User: The target is the sugar diacide regulator from the Pseudomonas syringae group.

Target sequence: MGRLHNHVQLLDTLCKWFEYSGESQACAEALGIHRNSLRYRLEKIGELTGCDPYKTDDLLRLYLGAQMITRHD

Starting nanobody, numbered sequentially: DVQLVESGGGLVQPGGSLRLSCAASGDTALILSMGWYRQAPGKQRELVATINFRGRTEYADSVKGRFTISRDNAKNTVYLQMNSLRPEDTAVYYCNAVVLGRGALQEPYWGQGTLVTVSS

Computed backbone of the complex, before any changes:
């Protein structure tokens, strides 16, 4: 395996994964990637966050964390 | 961890322009947003502009139409183009990033700041 590119957009992958209810084939097709690449990205998200995107509770936490960017006055 | 380094500050006359840059390094794959805040002496730090990972921007009312935030994802760098500068824009400008961190918690990071002085 060659050098990993840091340009992989893991946050877009996370959001698609939630939106497709964790269904690997549909999610990979929507992203335009192979299922193995999707699995790699989800594993990377897990490594960086300590959460498991394959577990329902953790996926919800990840998705809410990514969506709840608010500015408070 | 994420490190933020600002550049581009300086002294400029009213009506002039400056472009600030902020380069992010470290664990940058899960940056949710980046932006600029400023703090004048004796005042609270205030939002200037933000851009999120989907490209949506937000501006303080006082800078709309004069300042533009942009991002180069390939370089993990955010820019603030500041036009039509006024003396009241004088402040230390801080880069900010919010990251999706451990436990799926949002984690803020700050640069050390760059001084912008608008004076005759």
């Amino acid at each position: 395996m060659g050098r990993l590119h840091n340009h992989v957009q893991l946050l877009d992958t996370l959001c698609k994964w939630f939106e497709y209810s964790g269904e690997s084939q549909a999610c990979a097709e929507a992203l335009g990637i192979h299922r193995n690449s999707l699995r790699y990205r989800l594993e990377k998200i897990g490594e960086l966050t300590g959460c498991d995107p394959y577990k329902t509770d953790d996926l919800l936490r990840l998705y809410l964390g990514a969506q709840m960017i608010t500015r408070h006055d | 961890d994420v490190q933020l380094v600002e550049s581009g500050g300086g002294l400029v006359q009213p009506g002039g322009s400056l472009r600030l840059s902020c380069a992010a390094s470290g664990d940058t794959a899960l940056i949710l947003s980046m932006g600029w805040y400023r703090q004048a002496p004796g005042k609270q730090r205030e939002l200037v502009a933000t851009i999120n990972f989907r490209g949506r921007t937000e501006y303080a009312d006082s800078v709309k139409g004069r300042f533009t935030i942009s991002r180069d994802n390939a370089k993990n760098t955010v820019y603030l183009q500041m036009n039509s500068l006024r003396p009241e824009d004088t402040a230390v400008y801080y880069c900010n990033a919010v990251v999706l961190g451990r436990g799926a918690l949002q984690e803020p990071y700050w640069g050390q700041g760059t001084l912008v002085t608008v004076s005759s």

Every structure and outcome here is a computer prediction, not a laboratory measurement.

What would you expect S33Y and A104P to do to binding?

Expert: Probably weaken it greatly. The binder's Y33, in CDR1, rests against target I69, which serine only grazed. In CDR3, P104 keeps alanine's contacts with target R61 and L62 and adds C51. These gains don't explain the decline, though proline may strain the loop. The starting design remains the baseline.

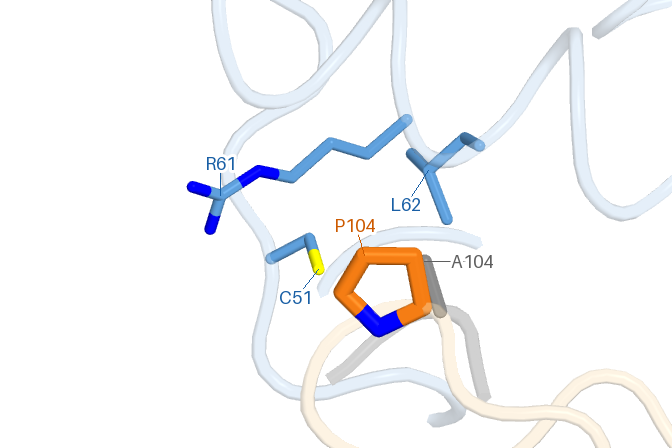
A104P beside target C51, R61 and L62, with the old side chain gray, the new orange and the target blue. Here and below, any dashes link polar atoms that lie close in one sampled model; the text counts only contacts that most of the models share.

User: If you tried A29L and G101Y, what would you anticipate?

Expert: A large predicted decline. In CDR1, L29 trades alanine's faint contacts for a backbone hydrogen bond to target H7, while CDR3's Y101 lies against target T49 and G50. The binder shifts, and its R102 and G103 lose hydrogen bonds to the backbone of target E47 and T49, which may outweigh the gains.

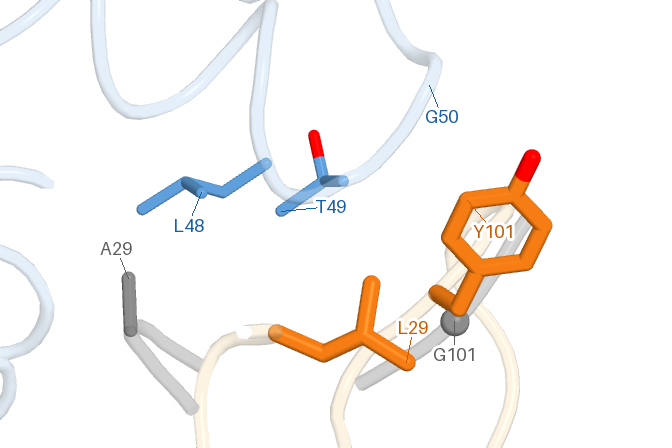
A29L and G101Y with target L48, T49 and G50, the old binder overlaid on the new placement.

User: So if I introduce A29Y and L32V, does binding go down?

Expert: No, it is predicted to go up. Alanine barely reached the target, whereas Y29 meets its L4, L10, K44 and L48, plausibly covering a greasy patch with its ring. The smaller V32, also in CDR1, keeps target A66 but gives up L11 and I69. In CDR2, F53 gains target C15 and R54 forms a salt bridge with target E19. Neither edit alone can claim the credit, and both enter the baseline.

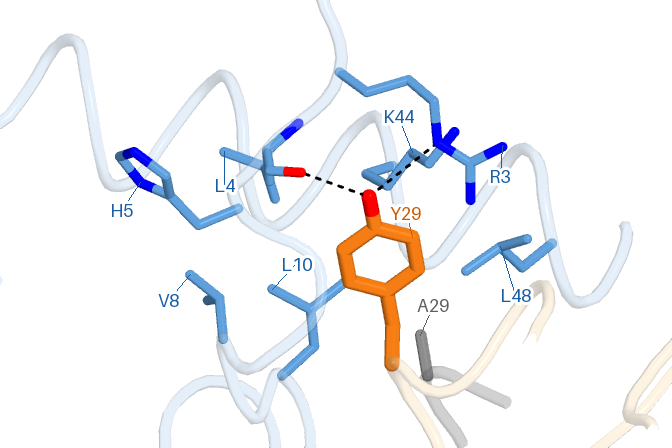
A29Y among target L4, L10, K44 and L48.

User: Do L30I and R102T weaken or strengthen binding?

Expert: They are predicted to weaken it sharply. CDR1's I30 touches target L11 and L48 as leucine did, but T102 lacks arginine's hydrogen bond to the target's E47 backbone. The binder's Y29 also loses target L10, K44 and L48, perhaps because isoleucine's branching nudges the loop.

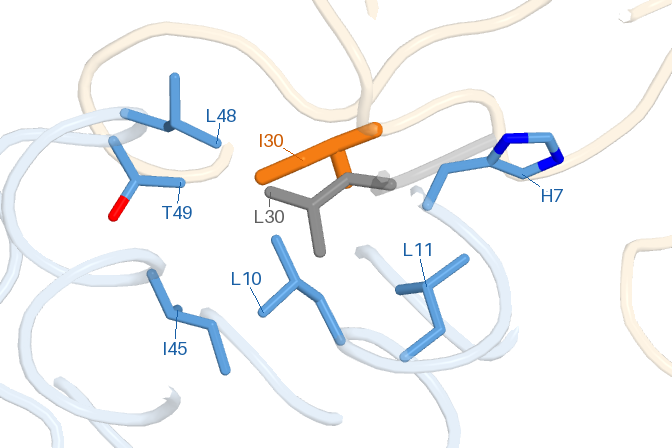
L30I near target L10, L11 and L48.

User: True or false: compared with the baseline, D27W and S33I change binding very little.

Expert: False; modelled binding deteriorates. Neither original CDR1 residue had a steady contact. W27 only brushes target L4 and I33 meets target I69, while the binder's Y29 loses target K44. The added hydrophobic bulk seems to buy little.

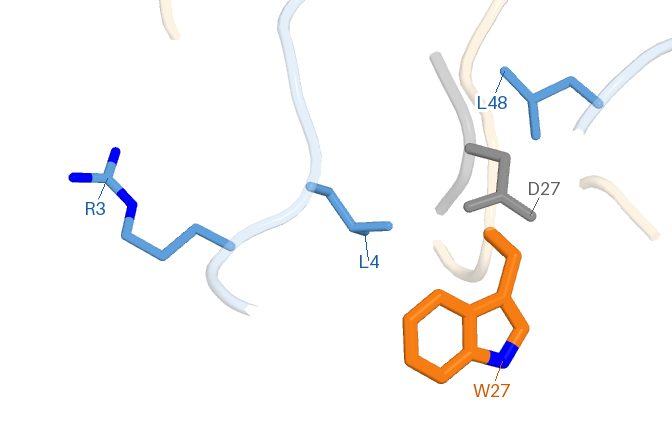
D27W near target R3, L4 and L48.

User: What would you expect from G101T and G103L?

Expert: Probably much weaker binding, with no reliable placement of the binder. Its G101 sat lightly by target L48 and T49, and G103 shared a backbone hydrogen bond with T49. Glycine allows close approaches and unusual bends, which this stretch of CDR3 may need.

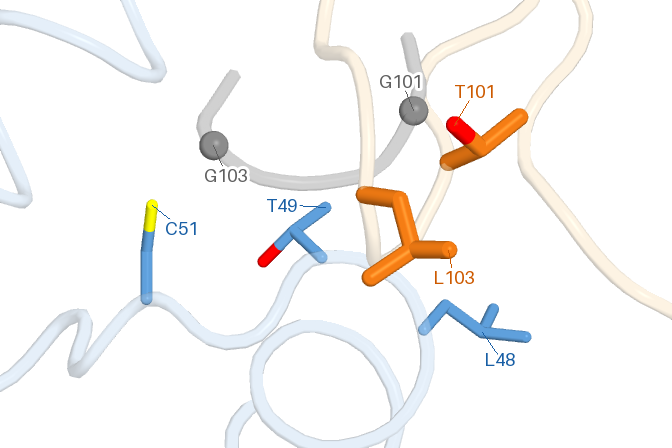
G101T and G103L overlaid on the earlier placement, near target L48, T49 and C51.

User: What outcome would you anticipate for F53L and Q106Y?

Expert: A steep predicted decline, with the binder's position uncertain. Its F53 ring lay against target L11 and C15, and CDR3's Q106 hydrogen-bonded to the backbone of target G65 and M68. Leucine offers less surface, and tyrosine may be unable to replace the amide's bonds.

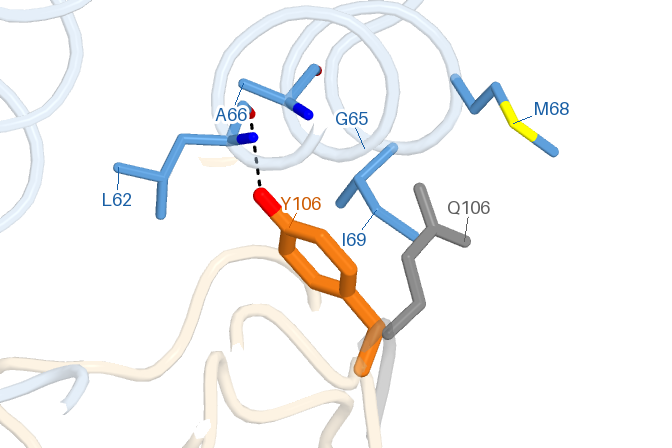
Q106Y near target G65, A66 and M68.

User: If I introduce D27Y and L100I, does binding go down?

Expert: Yes, it drops heavily in the prediction. Y27 merely skims target M1 and L48. CDR3's I100 adds target L62 and A66 to leucine's G65 contact, but the binder's Y29 comes away from target L10, K44 and L48. That loss may matter more.

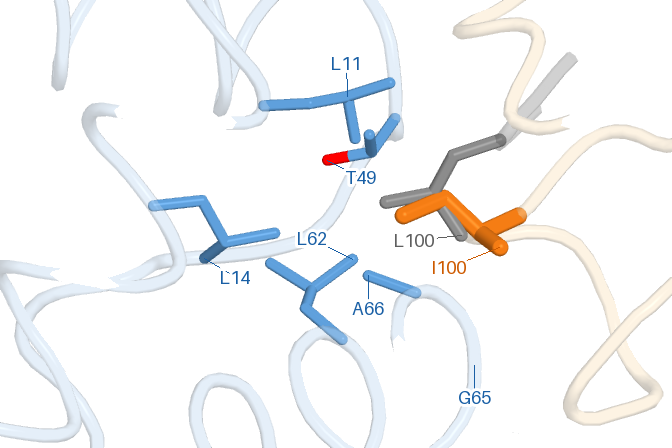
L100I beside target L62, G65 and A66.

User: Do Y29N and R54Y weaken or strengthen binding?

Expert: They are expected to weaken it severely, and no dependable complex emerges. Asparagine is small and polar for the patch Y29 covered, and a neutral tyrosine cannot keep R54's salt bridge with target E19. Either could be responsible.

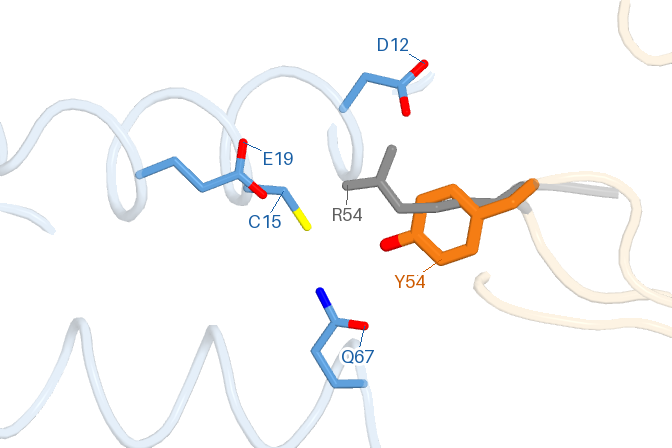
R54Y overlaid on the earlier placement, near target C15 and E19.

User: True or false: F53Y and L100Y change binding very little.

Expert: False; predicted binding deteriorates badly, leaving the arrangement unresolved. Y53 adds a hydroxyl where phenylalanine met target L11 and C15, and Y100 puts a ring where leucine met the helix at target G65. Crowding is plausible at either spot.

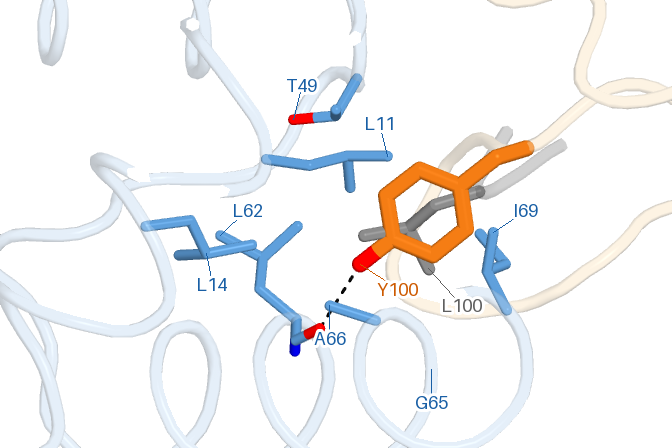
L100Y near target L62, G65 and A66.

User: What would you expect L30P and Q106K to do?

Expert: Probably weaken binding a great deal. P30 keeps target L11 and L48 and adds H7, while K106 swaps glutamine's bonds for one to the target's Q67 backbone. The binder shifts, its Y29 loses target L10 and K44, and its R54 approaches target K16, where like charges could repel.

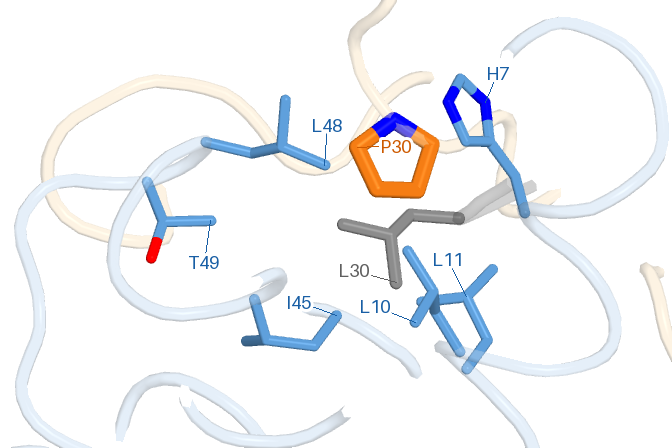
L30P beside target H7, L11 and L48.

User: If you tried E58M and G101Q, what would you anticipate?

Expert: A large predicted decline, without a trustworthy docking position. CDR2's E58 hardly touched target I69, and G101 only grazed target L48 and T49. Those slight contacts explain little, but glutamine may hinder a bend that glycine permits.

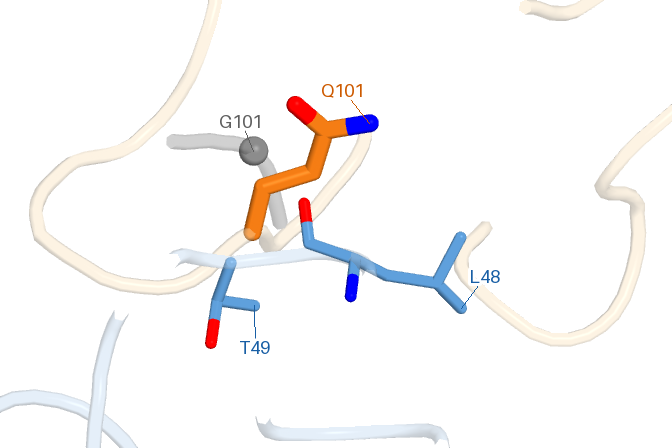
G101Q overlaid on the earlier placement, near target L48 and T49.

User: So if I introduce G101S and G103L, does binding go down?

Expert: Yes, it is predicted to fall steeply, and the binder's location is unclear. Serine instead of threonine at 101 does not rescue the pairing with L103. Leucine may disrupt G103's backbone bond with target T49, though both glycines are again replaced together.

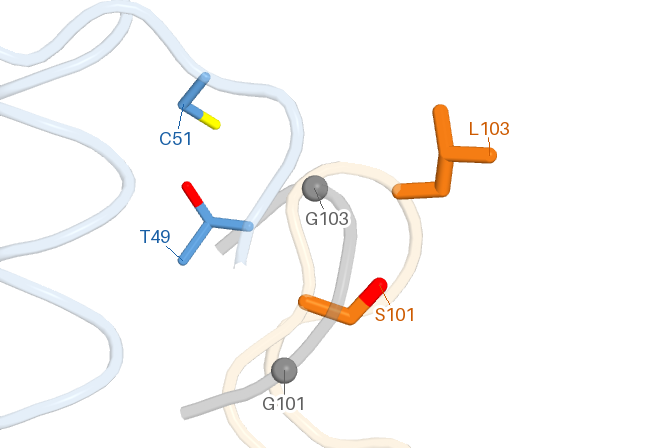
G101S and G103L near target T49 and C51.

User: Do G103Q and A104Q weaken or strengthen binding?

Expert: They weaken predicted binding considerably. The binder moves, and neither glutamine finds a lasting partner, forfeiting the bond with target T49 and the contacts with target R61 and L62. Its Q106 also loses the bond to target M68. The loop tip probably fits best with small residues.

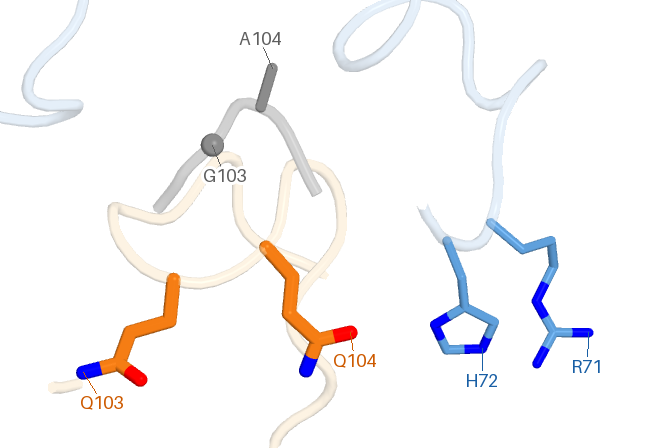
G103Q and A104Q with target R71 and H72, the old binder overlaid on the new placement.

User: True or false: E58V and V98Q change binding very little.

Expert: False; computed binding improves. V58 stays peripheral, brushing target I69 and R71. In CDR3, valine had no steady contact, but Q98 touches and hydrogen-bonds to target H72, whose backbone also gains a bond from the binder's framework R45. Polar groups appear to suit the target's tail, though the edits' contributions can't be separated. Both join the baseline.

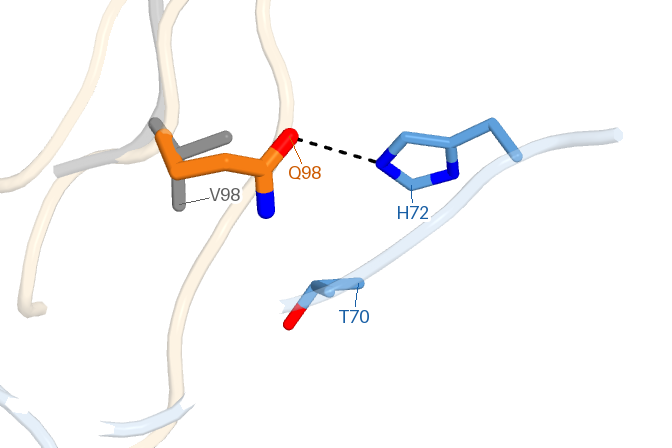
V98Q beside target T70 and H72.

User: What would you expect from Y29L and V32A?

Expert: Probably far weaker binding. L29 gives up all of tyrosine's contacts and only grazes target H7. A32 keeps target A66 but loses L11, which valine reaches in this baseline. Hydrophobicity alone seems insufficient at 29, where the ring's shape may matter.

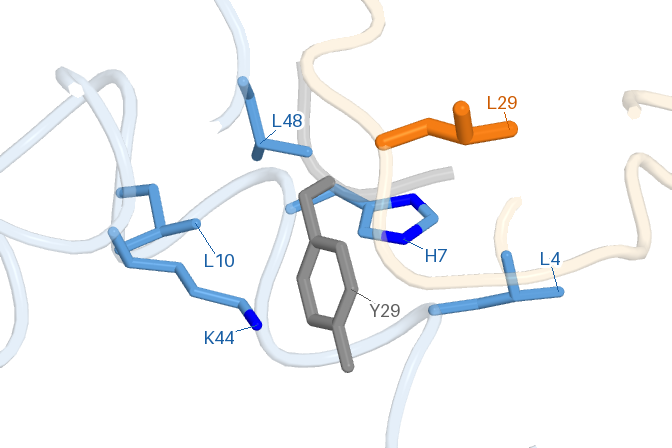
Y29L near target L4, H7, L10, K44 and L48.

User: What outcome would you anticipate for L30E and R102Y?

Expert: A major predicted decline, with no convincing bound arrangement. E30 brings a charge to where leucine nestled against target L10, L11 and L48, which is likely costly. Y102 replaces a flexible arginine that rested on target T49 and may contribute too.

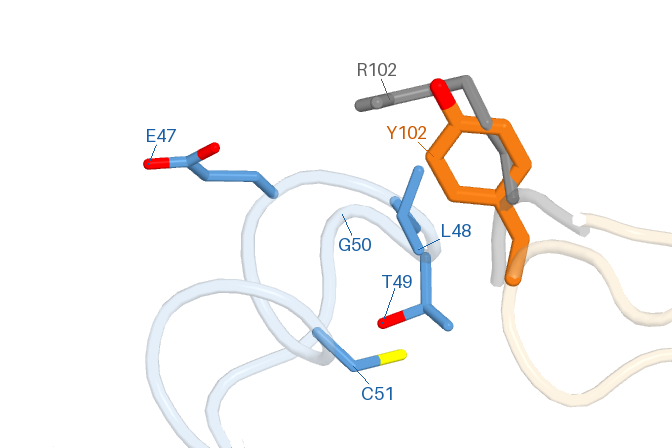
R102Y near target E47, L48 and T49.

User: Which design is best overall?

Expert: The one carrying A29Y, L32V, E58V and V98Q. It is predicted to bind far better than the start, with a confidently modelled interface.

Final sequence: DVQLVESGGGLVQPGGSLRLSCAASGDTYLIVSMGWYRQAPGKQRELVATINFRGRTVYADSVKGRFTISRDNAKNTVYLQMNSLRPEDTAVYYCNAQVLGRGALQEPYWGQGTLVTVSS

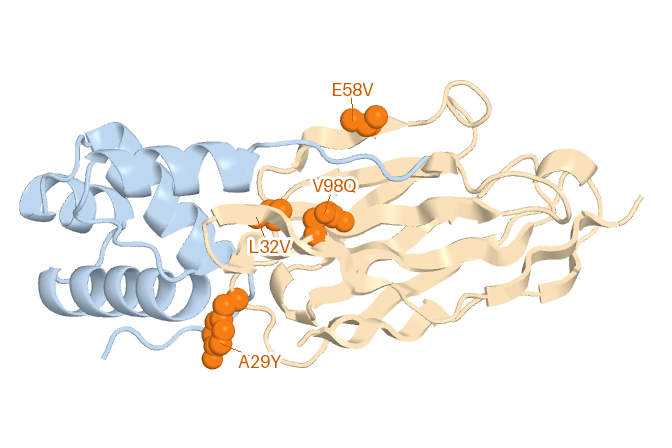
The final complex, with the target pale blue, the binder pale orange and the changed side chains as orange spheres.

User: What does this target want from a binder?

Expert: With the caveat that every edit came paired, the predictions favor nonpolar cover for the target's helices and hydrogen bonds to its loops. That means tyrosine at binder position 29, leucine at 30, valine at 32 and phenylalanine at 53, spanning target L10, L11, C15, L48 and A66. A positive residue at 54 suits target E19.

In CDR3, they favor leucine at 100, arginine at 102 and a compact G101, G103 and A104, letting the backbone bond with target T49. Glutamines at 98 and 106 engage the target's tail, helped by the binder's framework Y37, R45 and W110 around target H72.

They disfavor bulk at the CDR3 tip, charge against the target's leucines, and extra contacts that come at the cost of dislodging the binder's Y29.